The target, a DUF5063 domain-containing protein from Bacteroidota (possibly a single domain of it), has this sequence: MTTSQENPVASKGVLEMFTVAVEFCLFVEKASNYKRADILTYMQKMIPLLYLKGALLPTILPEYPEANERYVTEMQWEDIFTPLREKFGSLDNFPYYNYQEMDMEPPSKGSLAENLADIYQDLKDFTLLYQKNSLAAKENAVAELKRFFTSHWGSRLVETLHYIHHVLTEEE

The starting design is a 63-residue minibinder: EEESKKDVEERMAKMLKILEKVMSDGNLSGRSKAYLLDFIKELIKFQKDIESGFSFDDDDDDD

This is the structural model for those sequences.
Amino acid sequence: MTTSQENPVASKGVLEMFTVAVEFCLFVEKASNYKRADILTYMQKMIPLLYLKGALLPTILPEYPEANERYVTEMQWEDIFTPLREKFGSLDNFPYYNYQEMDMEPPSKGSLAENLADIYQDLKDFTLLYQKNSLAAKENAVAELKRFFTSHWGSRLVETLHYIHHVLTEEE
Amino acid sequence: EEESKKDVEERMAKMLKILEKVMSDGNLSGRSKAYLLDFIKELIKFQKDIESGFSFDDDDDDD
């Protein structure tokens, strides 16, 4: 049982997640250059891939949690959100069921642009932290991405995909 | 469209540079690096297939 590459931060699953996350973030950063229907088609195919890779992330317990960092600021989030919101227009808002609320008034209201910007934020932070030449940074990057998969970007992927599927299959 | 295809190529070039940095900072074996490169190629092909869907008249003859 040597140090064969069972280091989780360099496992195939993490490397695949990193690669897909980089691609997603680069696309989203230039998404306003594409037609709305093309963005929806892209997301219909990429969201299931992101979800699969996120669901397969290994559990990592960072030895040095203080090496964790966040990168995407509120202004940078807005820079992603605003062009997407304009691109989606009337398609931007949709109803969804939020199972974590004890609400008396379902369904909840969602936004394609908000969801994609929120997903982008978590994935971009991961790609930037993982790129640091530091084992501690990489451990934190993977651990935080997995935690936020459960609490943040994973559910947003599902909400978004559910809605996009219906939009792409509707006649109008 | 021609701008969309150029965008895809630029994005893929950026992706490869980022991945090269990550591959160089770890103790990845030659086999792991080869695997990662193969995965990158399949992801690029996947992305190009998506982009071809943006143009309805594309054939299999990609240039």

The site is mostly helical. Target L15, F18, T19, V20, V22, L26, F27, Y42 and M46 offer largely nonpolar surface, interspersed with the charges of E16, E23, K30 and K138. The binder covers it with two helices, setting its M15, I18, L19 and V22 from the first, and F39, L43, F46 and I50 from the second, against the target.

All structures and outcomes here are computed, so effects on binding, however plausible, remain unmeasured predictions. Each mutant carries replacements in the binder and is compared with the reference, the best design up to that point.

## Mutant 1

With I18Y and Q47N, the design ranks about level with the reference. In the first helix, the tyrosine keeps target V22 and trades F18 and Q131 for L26. In the second, the shorter asparagine loses target Y42 but hydrogen-bonds to E23. Gains and losses may cancel, and neither replacement is kept.

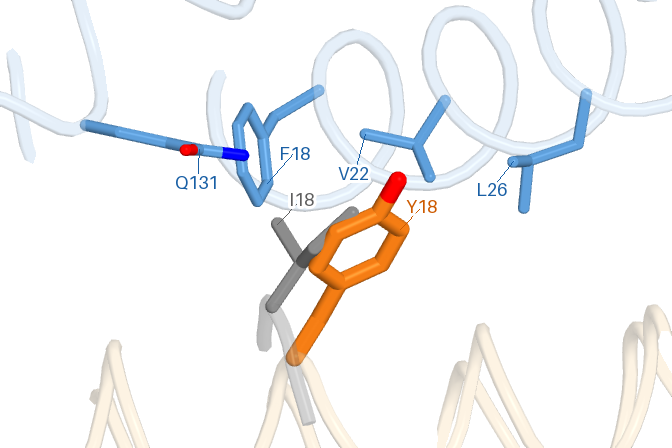
I18Y near target F18, V22, L26 and Q131, with the old side chain gray, the new one orange and target residues blue. These views use one predicted model apiece and draw its polar contacts as dashes; only those that persist from model to model count as bonds in the text.

## Mutant 2

I18Q and L19K together rank lower. Glutamine holds only target V22, losing F18 and Q131, while lysine gives up the leucine's packing on target F18 and T19. Polar groups probably suit this hydrophobic patch poorly, though the two effects cannot be separated.

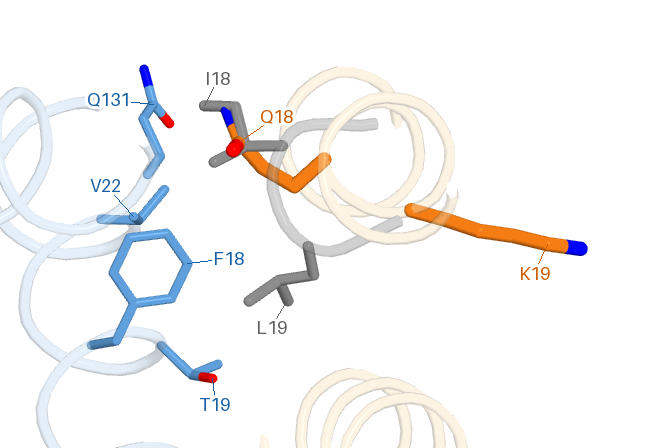
I18Q and L19K beside target F18, T19, V22 and Q131.

## Mutant 3

The combination of D7N, M15P and D25E is disfavored by the calculation. Binder position 7 loses its hydrogen bond to target N33, and position 25 its salt bridge to target K138. Proline still touches target V22 and L26, but it lacks a backbone NH and may distort the first helix.

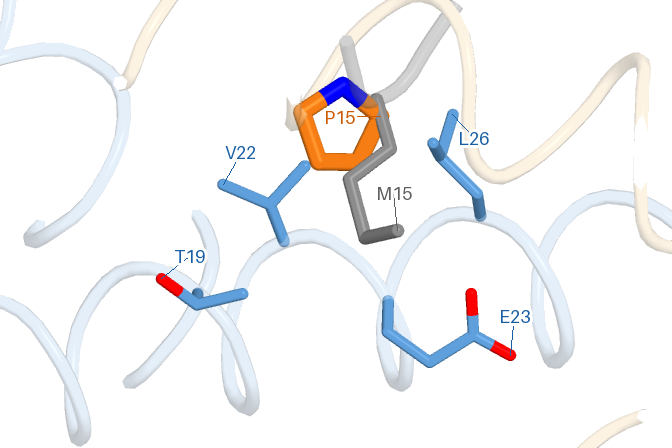
M15P with target T19, V22, E23 and L26.

## Mutant 4

D7I, M15G and F54R give a design that ranks lower. Isoleucine exchanges a hydrogen bond for packing on target N33 and Y34. Glycine leaves target V22 and L26 largely uncovered, and arginine, in the binder's tail, loses the phenylalanine's contacts with target Y34 and D38. Lost packing at either place could be responsible.

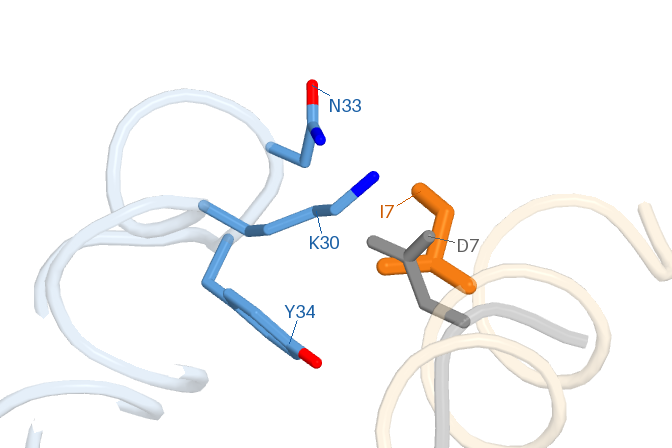
D7I next to target K30, N33 and Y34.

## Mutant 5

D25N with F46L leaves the ranking essentially unchanged. Asparagine stays against target N133 but cannot form the salt bridge to K138. Leucine only grazes target L49, where phenylalanine also reached K45 and M46. Neither the charge pair nor the ring seems essential.

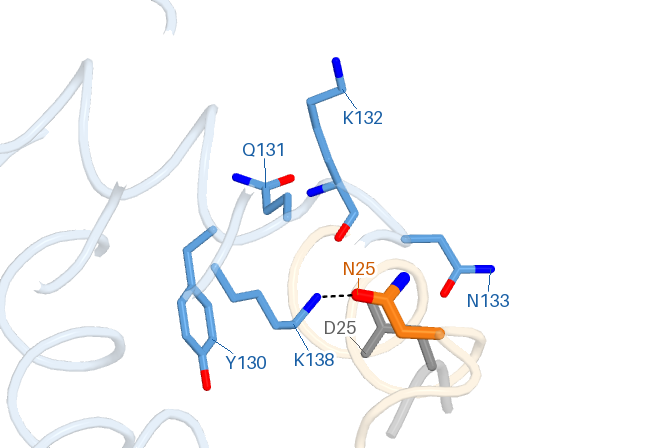
D25N among target Y130, Q131, K132, N133 and K138.

## Mutant 6

For V8I and D25R, the calculation shows no clear preference. The larger isoleucine settles against target Y34, while arginine retains target N133 without the K138 salt bridge. Even charge reversal is tolerated, perhaps because solvent exposure makes this ion pair worth little.

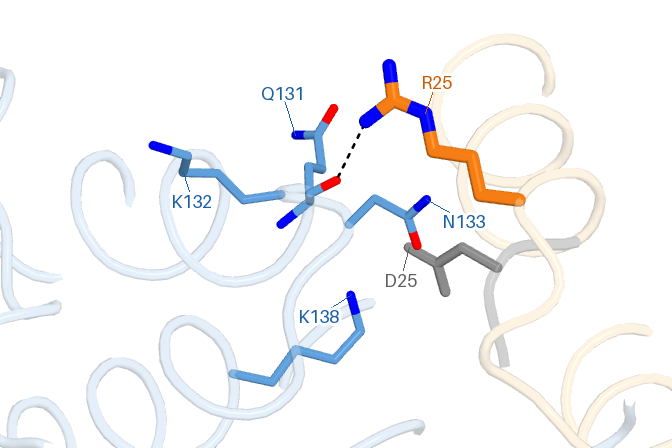
D25R alongside target Q131, K132, N133 and K138.

## Mutant 7

L36K on its own ranks lower. The leucine, in the second helix, only brushes target L15 and T19, and lysine makes no lasting contact. The effect spreads along the helix, as binder Y35 loses target E16 and binder L43 loses target V20. The leucine may help seat this helix.

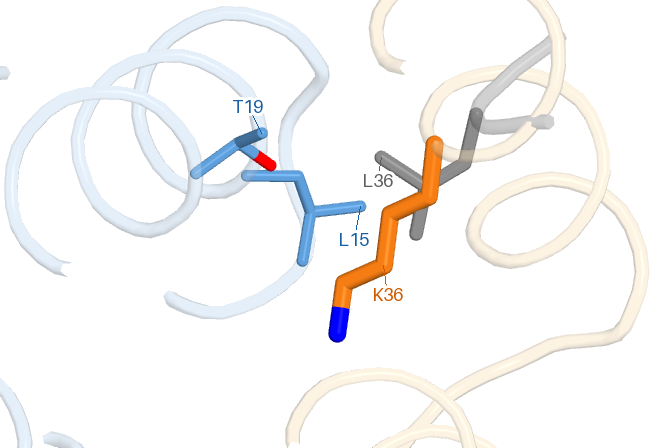
L36K facing target L15 and T19.

## Mutant 8

The pair N27L and S32Q is favored by the calculation. Neither original residue holds the target steadily. Leucine, in the loop between the helices, now packs on target K138, whose long side chain offers nonpolar surface. Glutamine reaches farther than serine and hydrogen-bonds to the backbone of target A10. Either or both may supply the gain, and this mutant becomes the reference.

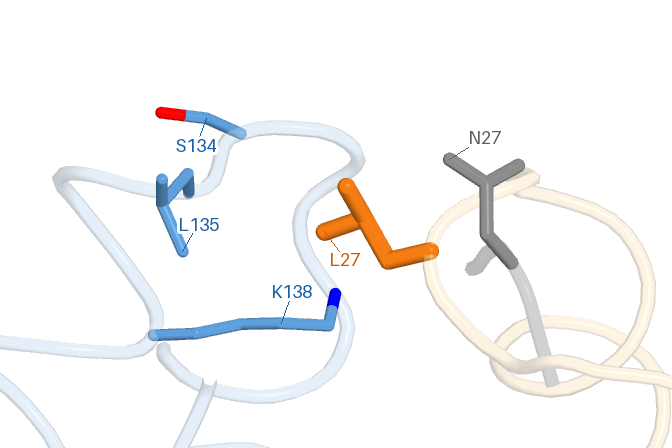
N27L close to target S134, L135 and K138.

## Mutant 9

Y35D, a single replacement, ranks higher. The tyrosine packs on target K12 and E16 and hydrogen-bonds to the latter, whereas aspartate has no stable partner. Meanwhile binder L36 gains target L15, and binder F39 gains target K53. Removing the ring may let the second helix settle better, although the local contacts alone do not explain the result. D35 is carried forward.

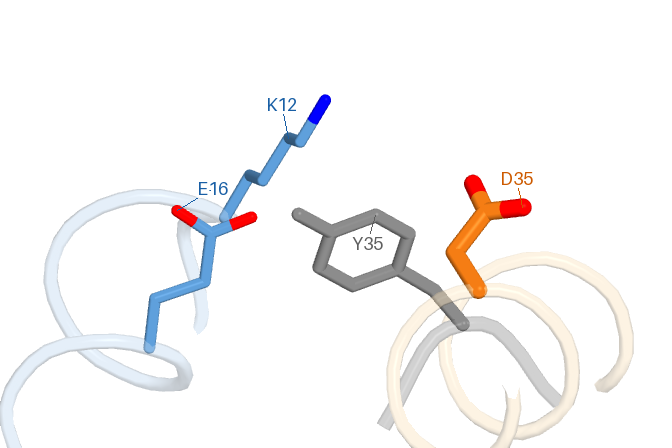
Y35D opposite target K12 and E16.

## Mutant 10

Q32R ranks about the same as the reference. The glutamine's hydrogen bonds to target E6 and the A10 backbone give way to packing on target E6, K12 and L15, and binder S29 takes up a hydrogen bond to target E6. Either long polar side chain appears to serve, and Q32 stays.

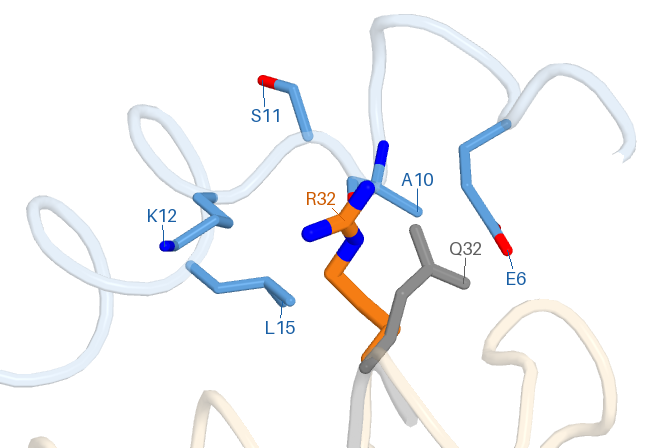
Q32R with target E6, A10, S11, K12 and L15.

## Mutant 11

The calculation disfavors Q47Y. Glutamine packs on target E23 alone, and tyrosine adds Y42 and M46, so no lost contact accounts for the drop. The ring may crowd the interface or shield the charge of target E23 from water.

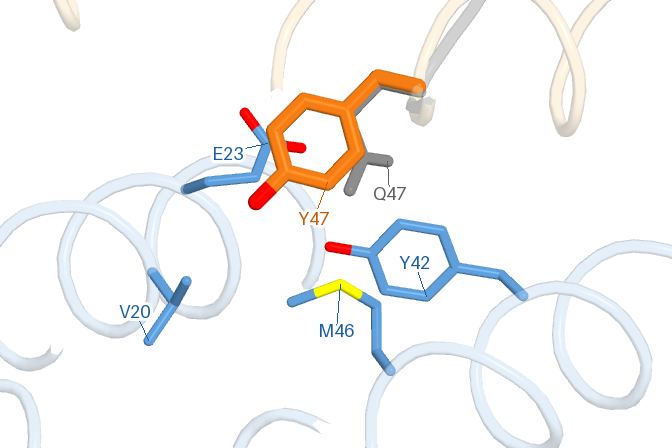
Q47Y amid target V20, E23, Y42 and M46.

## Mutant 12

With F39R and Q47H, the design ranks far lower. Phenylalanine spans target E16, T19, V20 and K53, but arginine keeps only E16, now through a salt bridge. Histidine adds a hydrogen bond to target E23. The new polar bonds probably fail to repay the lost packing, though a ring at binder position 47 may also cost something.

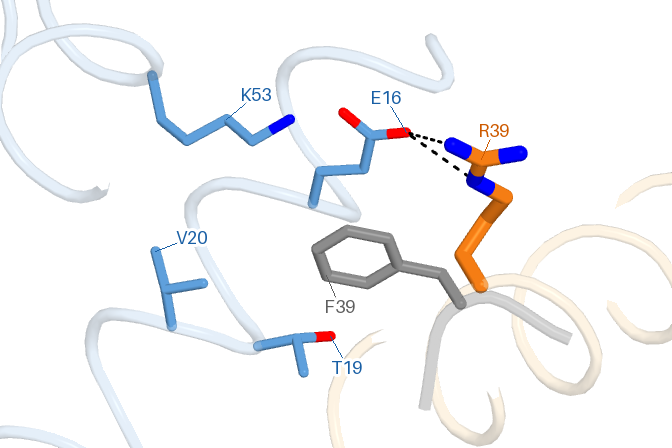
F39R against target E16, T19, V20 and K53.

## Mutant 13

K21Y, V22Q and D25Y are strongly disfavored as a set. The first tyrosine scarcely reaches target Q131, and the second cannot pair with target K138. Glutamine hydrogen-bonds to that lysine but loses Y130 from the valine's niche among target F18, Y130 and Q131. Since position 25 has tolerated other changes, a polar group in this niche is a likely suspect.

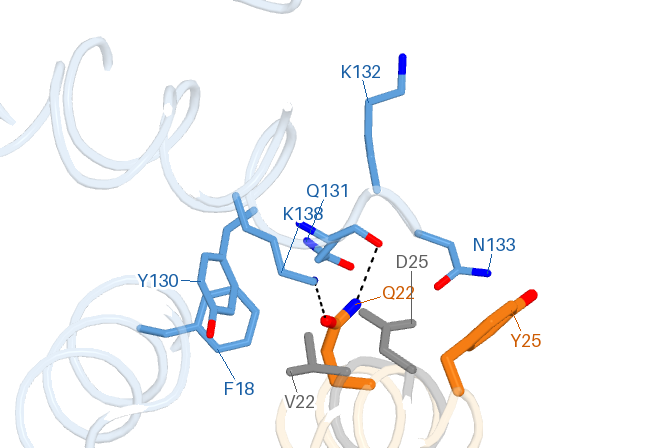
V22Q and D25Y near target F18, Y130, Q131, K132, N133 and K138.

## Mutant 14

K14L, D25S and L28F produce no clear change in rank. Leucine keeps target L26 and removes a positive charge near target K30. Serine forfeits the salt bridge to target K138, and phenylalanine in the connecting loop adds target A10 to L15. Small effects may offset each other, and the reference stands.

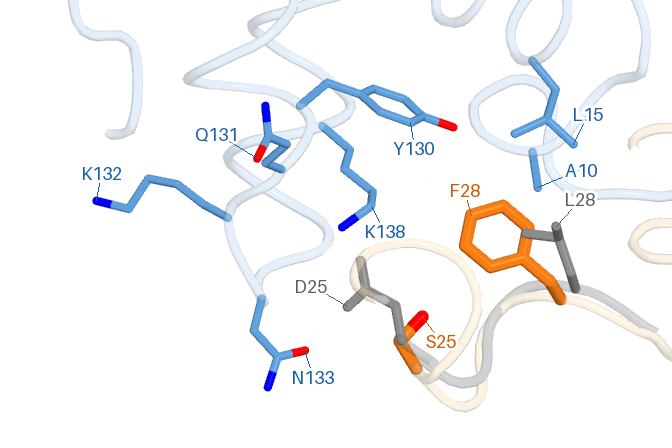
L28F and D25S with target A10, L15, Y130, Q131, K132, N133 and K138.

## Mutant 15

The mutant carrying L28F, F39M and L43Y ranks much lower. F28 extends its packing to target A10, Y130 and K138. However, M39 loses target V20 and K53 while gaining L15, and Y43 trades target V20 for E23. L28F was tolerated in the previous mutant, which points to the second helix, where both replaced residues let go of target V20.

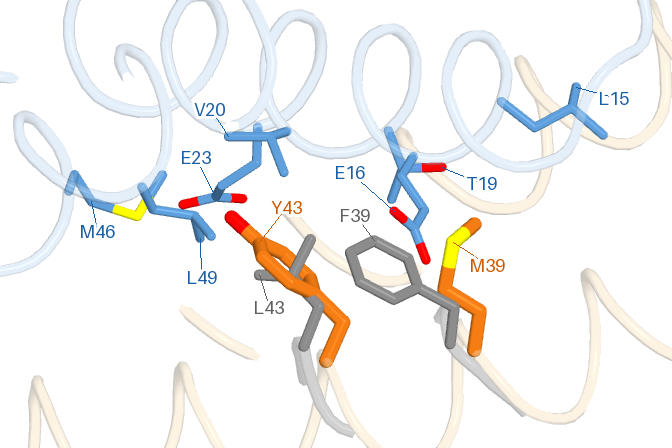
F39M and L43Y over target L15, E16, T19, V20, E23, M46 and L49.

## Mutant 16

K14L, I18A and I40A together rank higher. Leucine again retains target L26 without the like charge near K30, and binder D7 now forms a salt bridge with target K30. A18 keeps target F18 and V22 but loses Q131, while position 40 remains in slight contact with target T19.

Charge relief may help, but K14L brought no net gain with its earlier partners. The alanines could contribute by stabilizing the helices or allowing a closer fit. All three replacements enter the reference.

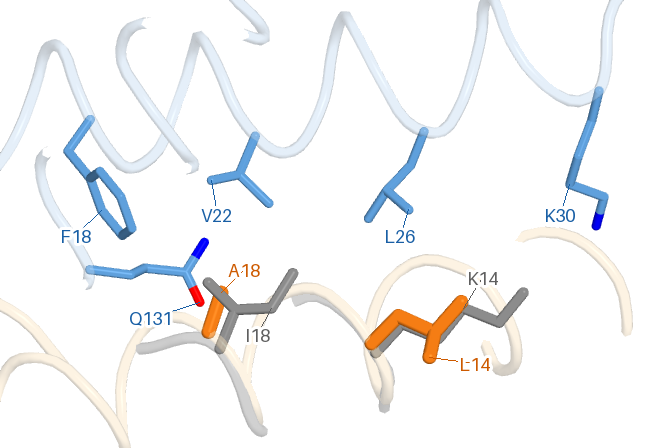
I18A and K14L beside target F18, V22, L26, K30 and Q131.

## Mutant 17

S4A with the reversion D35Y is neither favored nor disfavored. Position 4 stays clear of the target. Tyrosine recovers its contacts with target K12 and E16, while binder F39 loses target K53. The earlier advantage of aspartate may therefore depend on the rest of the sequence, or be masked by S4A. The reference keeps D35.

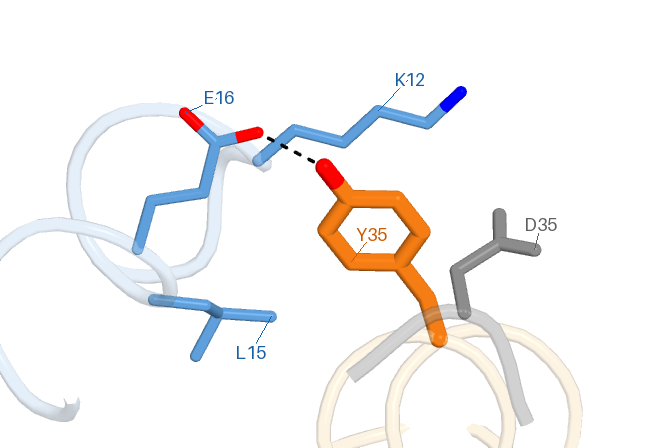
D35Y by target K12, L15 and E16.

## Mutant 18

M12S, M15L and L19A rank roughly even with the reference and are not adopted. Serine loses a marginal contact with target E23. The new leucine packs on target T19 as well as V22, while alanine loses T19 and only skims F18. Leucine may be covering part of the surface that alanine vacates.

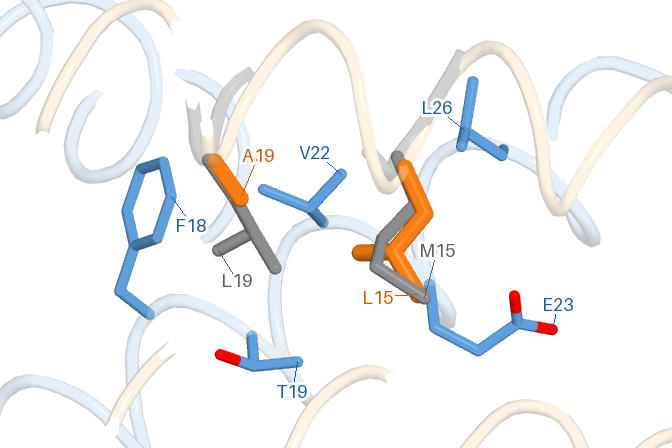
M15L and L19A along target F18, T19, V22, E23 and L26.

## Mutant 19

V22W, F39H and D61S are heavily disfavored by the calculation. Tryptophan keeps target Y130 but shifts from F18 and Q131 to L15 and K138. Binder A18 and K21 also lose their target contacts, as if the bulky ring pried the first helix away. Histidine loses target V20 and K53, and serine in the tail loosens contact with target K35. Positions 22 and 39 are both plausible causes.

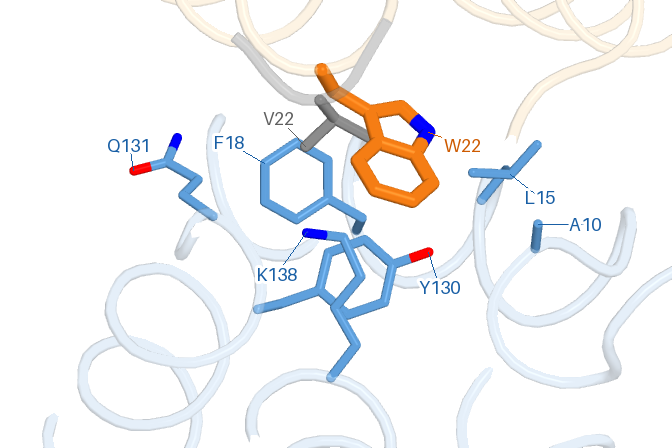
V22W surrounded by target A10, L15, F18, Y130, Q131 and K138.

## The final design

The best design is mutant 16, which ranks far higher than the start and has a confidently predicted interface. It carries K14L, I18A, N27L, S32Q, Y35D and I40A: EEESKKDVEERMALMLKALEKVMSDGLLSGRQKADLLDFAKELIKFQKDIESGFSFDDDDDDD

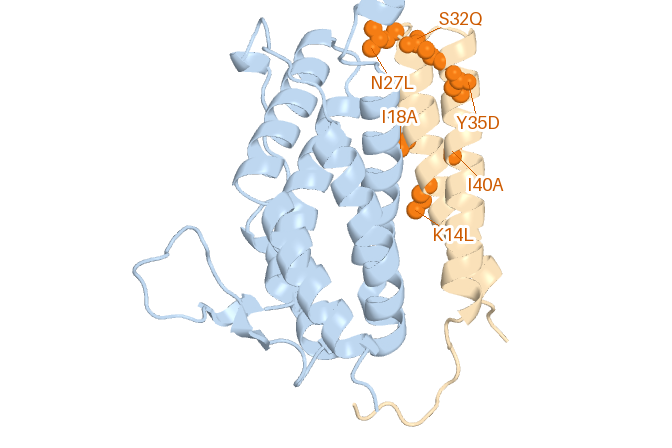
The final complex, with the target pale blue, the binder pale orange and side chains that differ from the start as orange spheres.

## What the target wants

The predictions favor a hydrophobic core with closely matched side chains. Binder F39 and L43 cover target T19 and V20, supported by L36 on target L15, and binder V22 fits among target F18, Y130 and Q131. Every mutant altering position 22 or 39 ranks far lower, though always with other replacements present. Binder positions 15, 18 and 19 suit nonpolar residues over target F18, T19 and V22, with some freedom in size.

Around this core, the predictions favor leucine at binder position 27 against target K138, together with a long polar residue at 32. Leucine at 14, near target K30, is favored in combination with alanines at 18 and 40, and aspartate at 35 does at least as well as tyrosine. Binder R11 pairs with target E23, and F54 packs on target Y34, but neither is tested alone. The salt bridge from binder position 25 appears dispensable.

The calculations argue against lysine at binder position 36 and tyrosine at 47. From combined replacements, they also caution against proline or glycine at 15, lysine at 19, polar or bulky residues at 22, and giving up the phenylalanine at 39, even for a new salt bridge.